The target was an AMP-binding enzyme from Mycetohabitans, possibly a single domain of it.

Target sequence: MDEIESCLATHPELTACAVVSSGSDGNTTITAFVVARDAPICPTDLSRFCYHRLARYMVPDQFRYLPDLPRTSTGKTHYQLLERQCDAKPD

Starting binder sequence: SSSISEFDVFNVVWGGIREIERKEGKDLDEILEELRSEKNRKKFIDKQMEKFKKLPEYERKIARRLARKHILEFIEQ

Modelled complex:
Amino acid sequence: MDEIESCLATHPELTACAVVSSGSDGNTTITAFVVARDAPICPTDLSRFCYHRLARYMVPDQFRYLPDLPRTSTGKTHYQLLERQCDAKPD
Amino acid sequence: SSSISEFDVFNVVWGGIREIERKEGKDLDEILEELRSEKNRKKFIDKQMEKFKKLPEYERKIARRLARKHILEFIEQ
């Protein structure tokens, strides 16, 4: 996950990101939560950015946009909350 | 119940492309080249739109339009 977040951190239109995985052994889904700097983000640009910079198994399967990342009481990114959002959304 | 978002449609389209990559061993460029064909693109979109089959018709029409937009943007980039 650090490799994916490091890659996304180099994107000029993002101010923050957090990457989580969800699902079981055979069905792991990688979700990137991203915060845009100011302008609307083209999601095809994000997927291409990752696709050309990461090993295929690390490329996020989903991108979700947030106005800001949730924080814990100590000010750190709230990864457990983000993971629950992914786990609680079956279709 | 809820309005369809551009990003929900994108994630379904992208997920479908990734599934083809995994199951057929094609890379992104190969898949996008096939999707240049309107026939292939329509078939792909029809399959992805099954994820929205419980939505109202007007939202399904919007989702289809957005899916086409995302695919064409991939092709042009």

All structures and effects on binding described here were computed predictions, not laboratory measurements.

## Mutant 1

The mutation p.Phe7Glu replaced a ring in the binder's first helix that lay against target Pro43 and Tyr65. Introducing it was predicted to raise binding greatly. Glu7 formed a salt bridge with target Arg64 and a hydrogen bond to the Tyr65 backbone, and binder Asp8 also paired with Arg64. An acid probably suited this positively charged strand better. The mutant became the best design so far, the base for further mutations until another outperformed it.

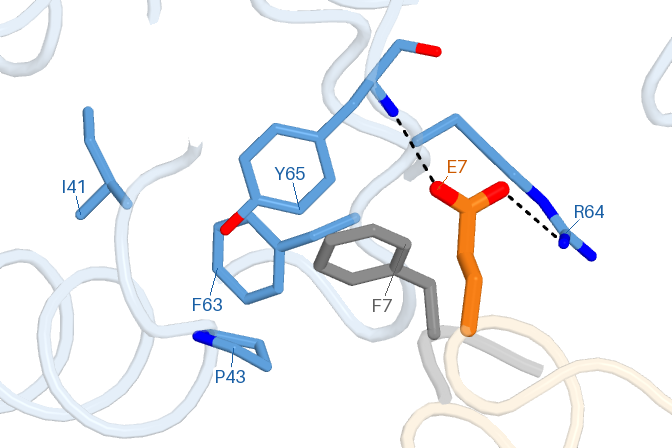
Binder p.Phe7Glu near target Pro43, Arg64 and Tyr65, with the old side chain gray, the new one orange and target residues blue. The close-ups each come from a single predicted structure, whose polar contacts are dashed; a bond that most other predictions lack is treated as absent in the text.

## Mutant 2

Here p.Trp14Ile accompanied p.Gln77His. Binder Trp14 had rested on target Ser47, Asp61 and Phe63 and hydrogen-bonded to the Pro60 backbone, while terminal Gln77 touched target Thr44 and Arg48. After these mutations, the binder was expected to bind far more loosely. Ile14 scarcely reached the target, and His77 lacked glutamine's hydrogen bond to Thr44. Losing the broad indole ring plausibly mattered, although neither change was tested alone.

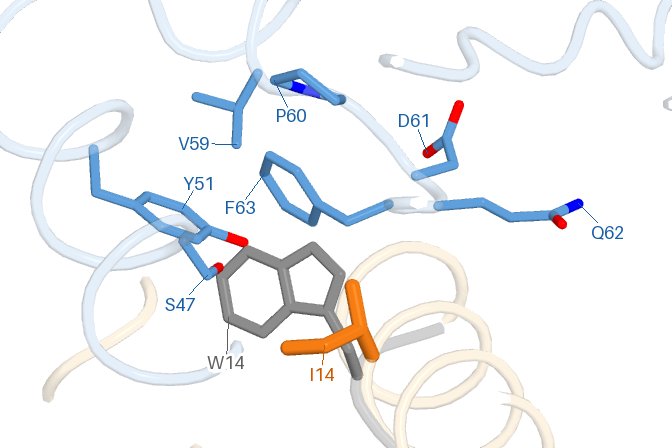
Binder p.Trp14Ile near target Ser47, Pro60, Asp61 and Phe63.

## Mutant 3

The mutation p.Phe74Trp enlarged a ring in the fourth helix that contacted target Thr44, Ser47 and Arg48. Introducing it into the binder kept predicted affinity about level, so it was not adopted. Trp74 hydrogen-bonded to Ser47 but packed only against Thr44, perhaps an even trade.

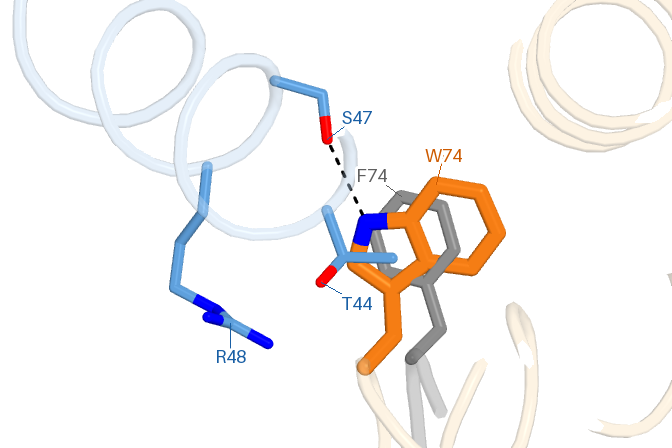
Binder p.Phe74Trp near target Thr44, Ser47 and Arg48.

## Mutant 4

Next, p.Leu28Phe was paired with p.Phe74Leu. Binder Leu28, in the second helix, had touched target Tyr51, and Phe74 had spanned target Thr44, Ser47 and Arg48. Predicted affinity decreased relative to the best design so far. Leu74 reached only Thr44, and both positions lost their backbone hydrogen bonds to the target. Leucine may have been too small at position 74, but either mutation could have contributed.

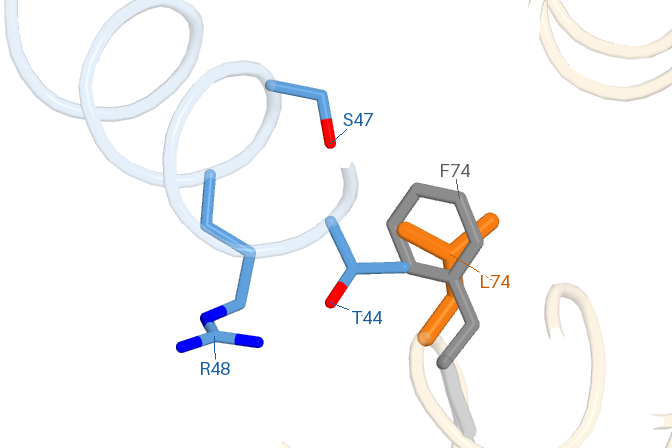
Binder p.Phe74Leu near target Thr44, Ser47 and Arg48.

## Mutant 5

This mutant combined p.Ile4Val, in a loop without steady target contact, with p.His70Phe, where the fourth-helix histidine only grazed target Thr44. Introducing both was predicted to raise binding, and they were carried forward. Phe70 settled against target Pro43, binder Trp14 gained contact with target Tyr51, and Val4 stayed off the interface. Aromatic packing on proline offered a plausible reason, though the two mutations were never separated.

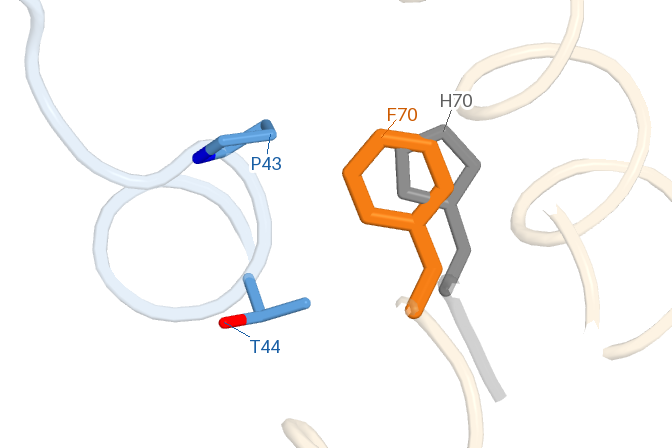
Binder p.His70Phe near target Pro43 and Thr44.

## Mutant 6

The loop mutation p.Lys26Leu was combined with p.Phe74Trp. Binder Lys26 had no lasting target contact, whereas Phe74 lay against target Thr44 and Arg48. After these mutations, the binder was expected to bind tighter, and it became the best design so far. Trp74 hydrogen-bonded to target Ser47 and the Thr44 backbone. Binder Asp29 gained a salt bridge with Arg48, and binder Arg18 a hydrogen bond to the target's Pro60 backbone. Since p.Phe74Trp alone had been neutral earlier, the gain may have depended on the new background or on Leu26, which made no steady contact itself.

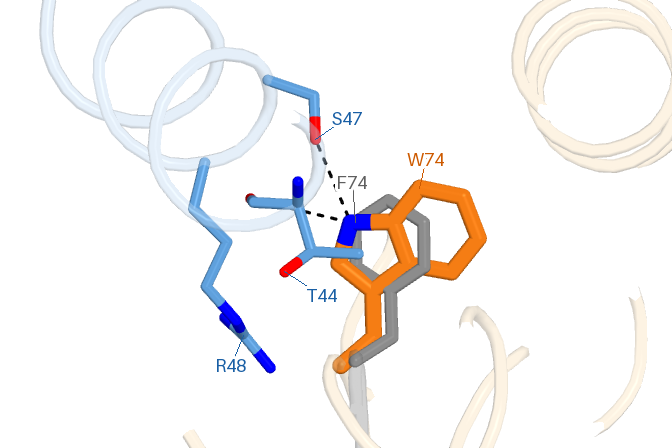
Binder p.Phe74Trp near target Thr44, Ser47 and Arg48.

## Mutant 7

The mutation p.Glu73Gln removed the charge from a fourth-helix residue that touched and hydrogen-bonded to target Thr44. Introducing it left predicted affinity essentially unchanged, and Glu73 was kept. Gln73 still rested on Thr44 without the hydrogen bond, and binder Arg18 lost its bond to target Pro60. Neither bond appeared essential.

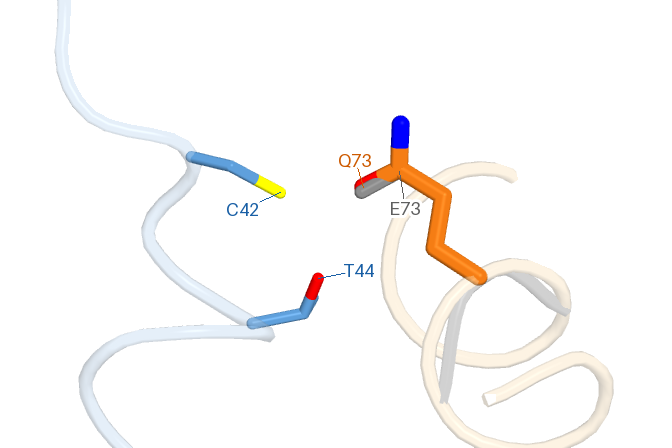
Binder p.Glu73Gln near target Cys42 and Thr44.

## Mutant 8

The mutation p.Lys51Ile altered a third-helix residue with no steady target contact. Predicted affinity matched that of the best design so far, which was retained. Ile51 also stayed clear of the target, probably explaining why a hydrophobic replacement made little difference.

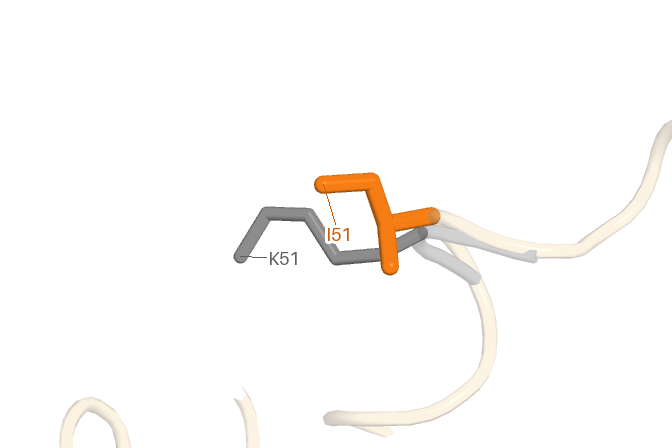
Binder p.Lys51Ile, with no target residue close enough to draw.

## Mutant 9

The mutation p.Gln77Tyr replaced the terminal glutamine, which hydrogen-bonded to target Thr44 and lay against both Thr44 and Arg48. Introducing it was predicted to lower binding. Tyr77 kept only the Arg48 contact, suggesting that a rigid ring could not place a polar group where the flexible amide had.

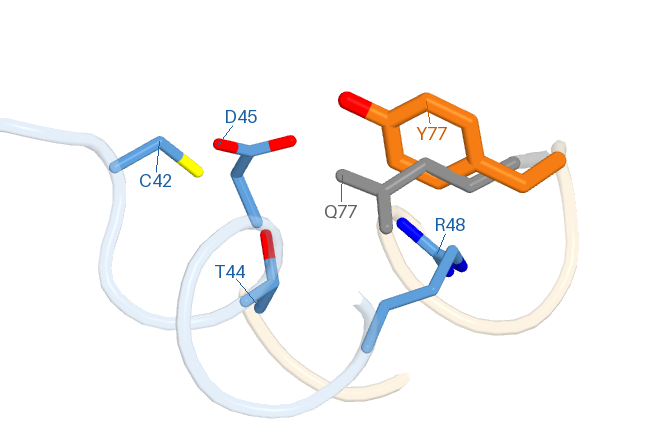
Binder p.Gln77Tyr near target Thr44, Asp45 and Arg48.

## Mutant 10

The mutation p.Trp74Thr removed the indole that lay on target Thr44 and hydrogen-bonded to its backbone and to Ser47. Afterward, the binder was expected to bind much more loosely. Thr74 retained only a backbone hydrogen bond to target Arg48, and binder Asp29 lost its salt bridge to that arginine. Threonine was probably too short to cover this face of the target helix.

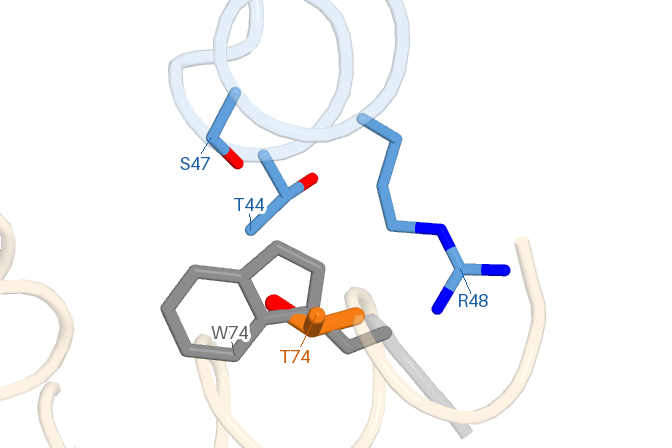
Binder p.Trp74Thr near target Thr44, Ser47 and Arg48.

## Mutant 11

With p.Trp74Tyr, a phenol replaced the same indole beside target Thr44, Ser47 and Arg48. Introducing it into the binder lowered predicted affinity. Tyr74 preserved the Ser47 hydrogen bond but not the one to the Thr44 backbone, and binder Glu73 lost contact with Thr44. The milder penalty than with threonine suggested that a polar aromatic ring partly reproduced tryptophan's fit.

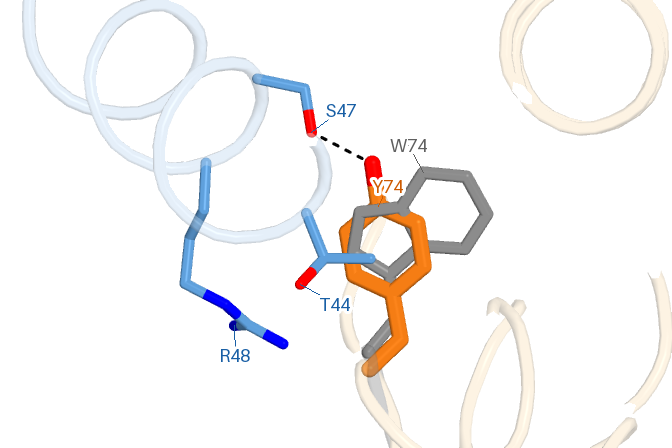
Binder p.Trp74Tyr near target Thr44, Ser47 and Arg48.

## Mutant 12

Two first-helix mutations, p.Phe10Tyr and p.Arg22His, came together. Binder Phe10 had rested on target Pro43 and Thr44, and Arg22 had formed a salt bridge with target Asp61. Predicted affinity fell sharply relative to the best design so far. Tyr10 added hydrogen bonds to target Ser47 and the Pro43 backbone, but His22 lost the salt bridge and binder Trp14 left target Phe63. The missing charge pair, crowding by the new hydroxyl, or both may have outweighed the added bonds.

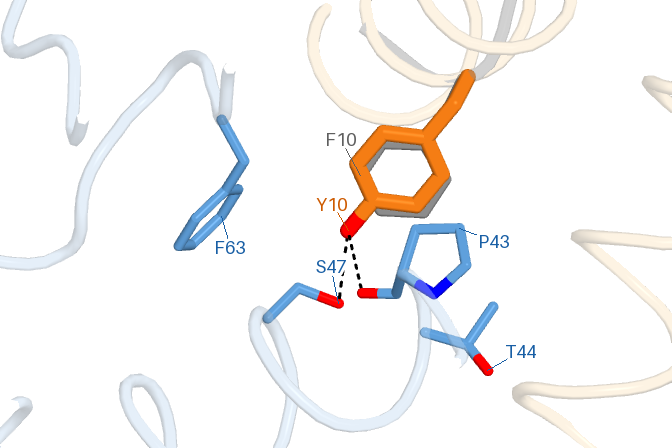
Binder p.Phe10Tyr near target Pro43, Thr44, Ser47 and Phe63.

## Mutant 13

In the second helix, p.Leu28Phe was paired with p.Leu32Ile. Binder Leu28 had contacted target Arg48 and Tyr51, while Leu32 only brushed Arg48. Introducing both was predicted to leave binding intact, and neither was adopted. Phe28 reproduced leucine's contacts, and Ile32 made no steady ones. This tolerance hinted that p.Phe74Leu had been the costlier change in mutant 4, although the backgrounds differed.

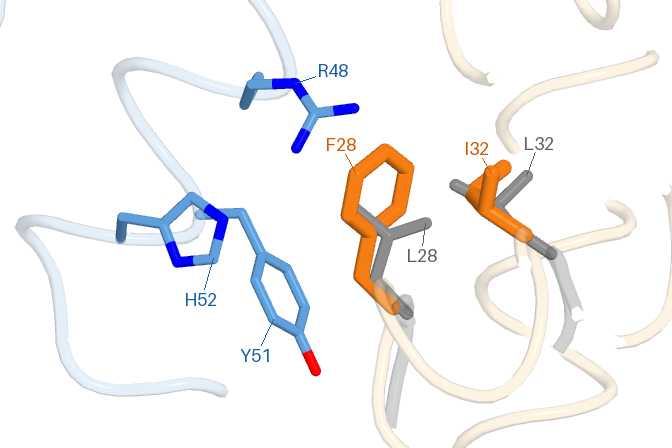
Binder p.Leu28Phe and p.Leu32Ile near target Arg48, Tyr51 and His52.

## Mutant 14

The mutation p.Phe70Tyr added a hydroxyl to the ring lying on target Pro43 and Thr44. After it, the binder was expected to bind as before, so Phe70 stayed. Tyr70 covered the same residues, suggesting that the ring did the work and the hydroxyl was merely tolerated.

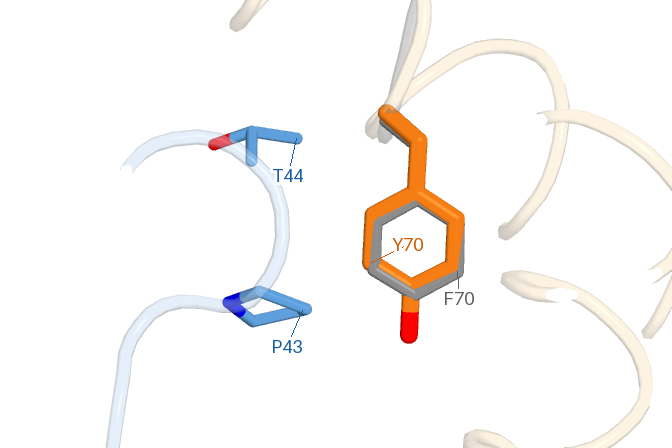
Binder p.Phe70Tyr near target Pro43 and Thr44.

## Mutant 15

The mutation p.Phe10Leu put a smaller, aliphatic side chain in place of the first-helix ring on target Pro43 and Thr44. Introducing it into the binder greatly lowered predicted affinity. Leu10 touched the same residues, so its own contacts did not explain the drop. Binder Trp14 again lost target Phe63, suggesting that Phe10 helped position its neighbor.

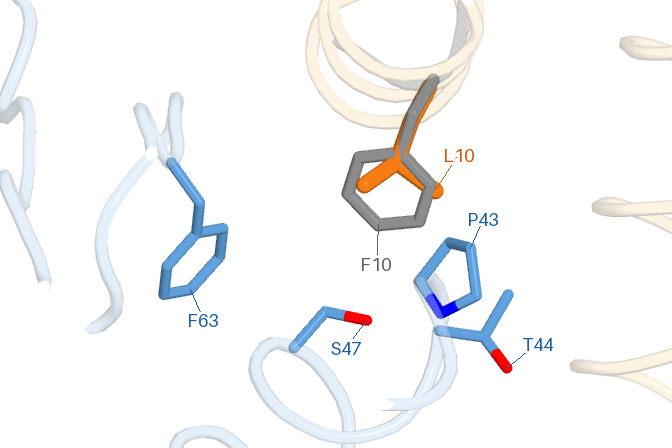
Binder p.Phe10Leu near target Pro43, Thr44, Ser47 and Phe63.

## Mutant 16

This mutant joined p.Phe52Leu, at a third-helix position off the interface, with p.Gln77Asn, which shortened the side chain reaching target Thr44 and Arg48. Predicted affinity decreased relative to the best design so far. Asn77 lost Thr44 and hardly reached Arg48. As with tyrosine there, the missing Thr44 contact may have mattered, though Leu52 could have affected the binder's own packing.

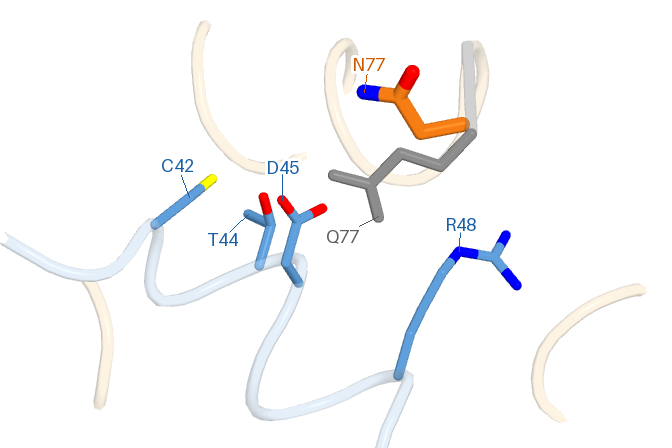
Binder p.Gln77Asn near target Thr44, Asp45 and Arg48.

## Mutant 17

Here p.Phe10Asn accompanied p.Glu73Pro. Binder Phe10 had covered target Pro43 and Thr44, and Glu73 had hydrogen-bonded to Thr44. Introducing both was predicted to lower binding substantially. Both positions lost Thr44, and binder Trp14 lost target Phe63, as with every replacement of Phe10. A small polar residue probably filled the site poorly, and proline may also have distorted the fourth helix.

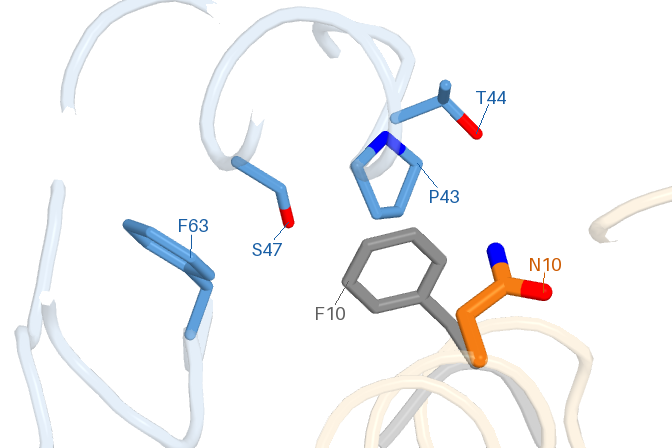
Binder p.Phe10Asn near target Pro43, Thr44, Ser47 and Phe63.

## Mutant 18

The mutation p.Lys51Asn revisited the third-helix lysine that lacked steady target contact. After it, the binder was expected to bind much as before, and Lys51 remained. Like isoleucine, asparagine stayed off the interface, consistent with a position that contributed little to recognition.

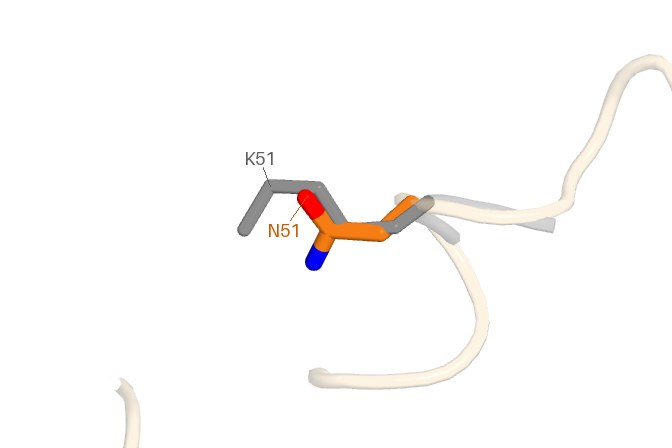
Binder p.Lys51Asn, with no target residue close enough to draw.

## Mutant 19

The mutation p.Glu21Ile was paired with p.Trp74Glu. Binder Glu21, in the first helix, had hydrogen-bonded to target Tyr51 and formed a salt bridge with target Arg56, while Trp74 engaged target Thr44, Ser47 and Arg48. Introducing both into the binder drastically lowered predicted affinity. The complex could not be modelled reliably, so no new contacts could be assigned. Removing a charge pair and a large aromatic anchor together may have left too little to hold the binder in place.

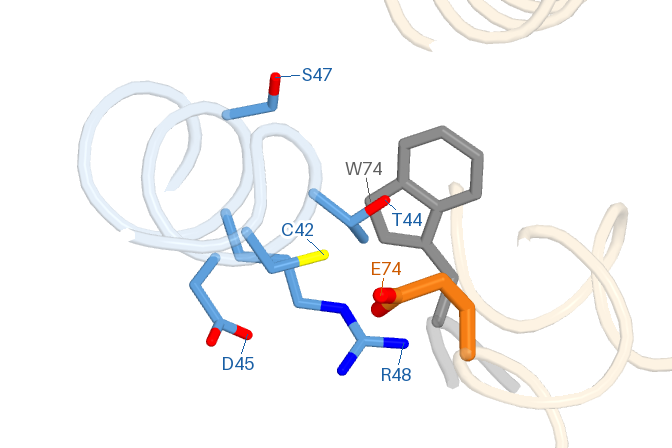
Binder p.Trp74Glu near target Thr44, Ser47 and Arg48.

## What the predictions favored

The best design overall was mutant 6, which carried p.Ile4Val, p.Phe7Glu, p.Lys26Leu, p.His70Phe and p.Phe74Trp. It had a confidently modelled interface and was predicted to bind far better than the starting binder.

Final binder sequence: SSSVSEEDVFNVVWGGIREIERKEGLDLDEILEELRSEKNRKKFIDKQMEKFKKLPEYERKIARRLARKFILEWIEQ

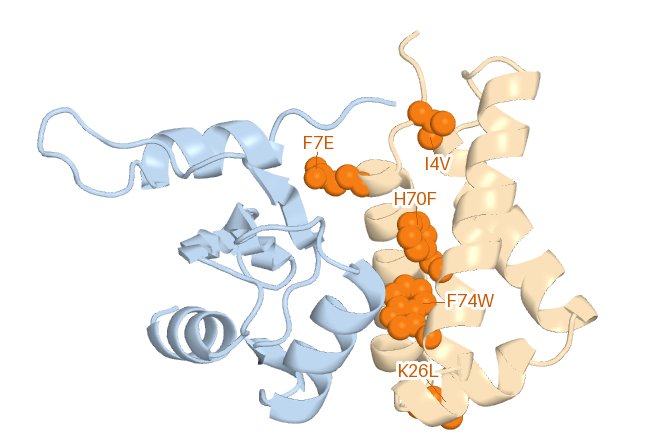
The final complex, with the target pale blue, the binder pale orange and side chains that differ from the start shown as orange spheres.

The predictions favored aromatic cover for the target helix running from Pro43 to Tyr51. On the binder, this meant phenylalanine at position 10, tryptophan at 14 and 74, and phenylalanine or tyrosine at 70. Position 28 accepted leucine or phenylalanine against target Tyr51, and position 77 did best with glutamine, which reached target Thr44.

Around these rings, the predictions favored complementary charges, most clearly binder Glu7 opposite target Arg64. The best design also set binder Glu21 against target Arg56, Asp29 against target Arg48, and Arg18 and Arg22 against target Asp61, while binder Asn11 hydrogen-bonded to the target's Phe63 backbone. These pairings were not tested individually.

The changes to avoid were smaller side chains at binder positions 10, 14 and 74, replacement of Gln77, and loss of the salt bridges from Glu21 or Arg22, although the evidence for positions 14, 21 and 22 came only from double mutants. Extra hydrogen bonds did not guarantee better predicted binding, and changes at binder position 51, away from the interface, offered no gain.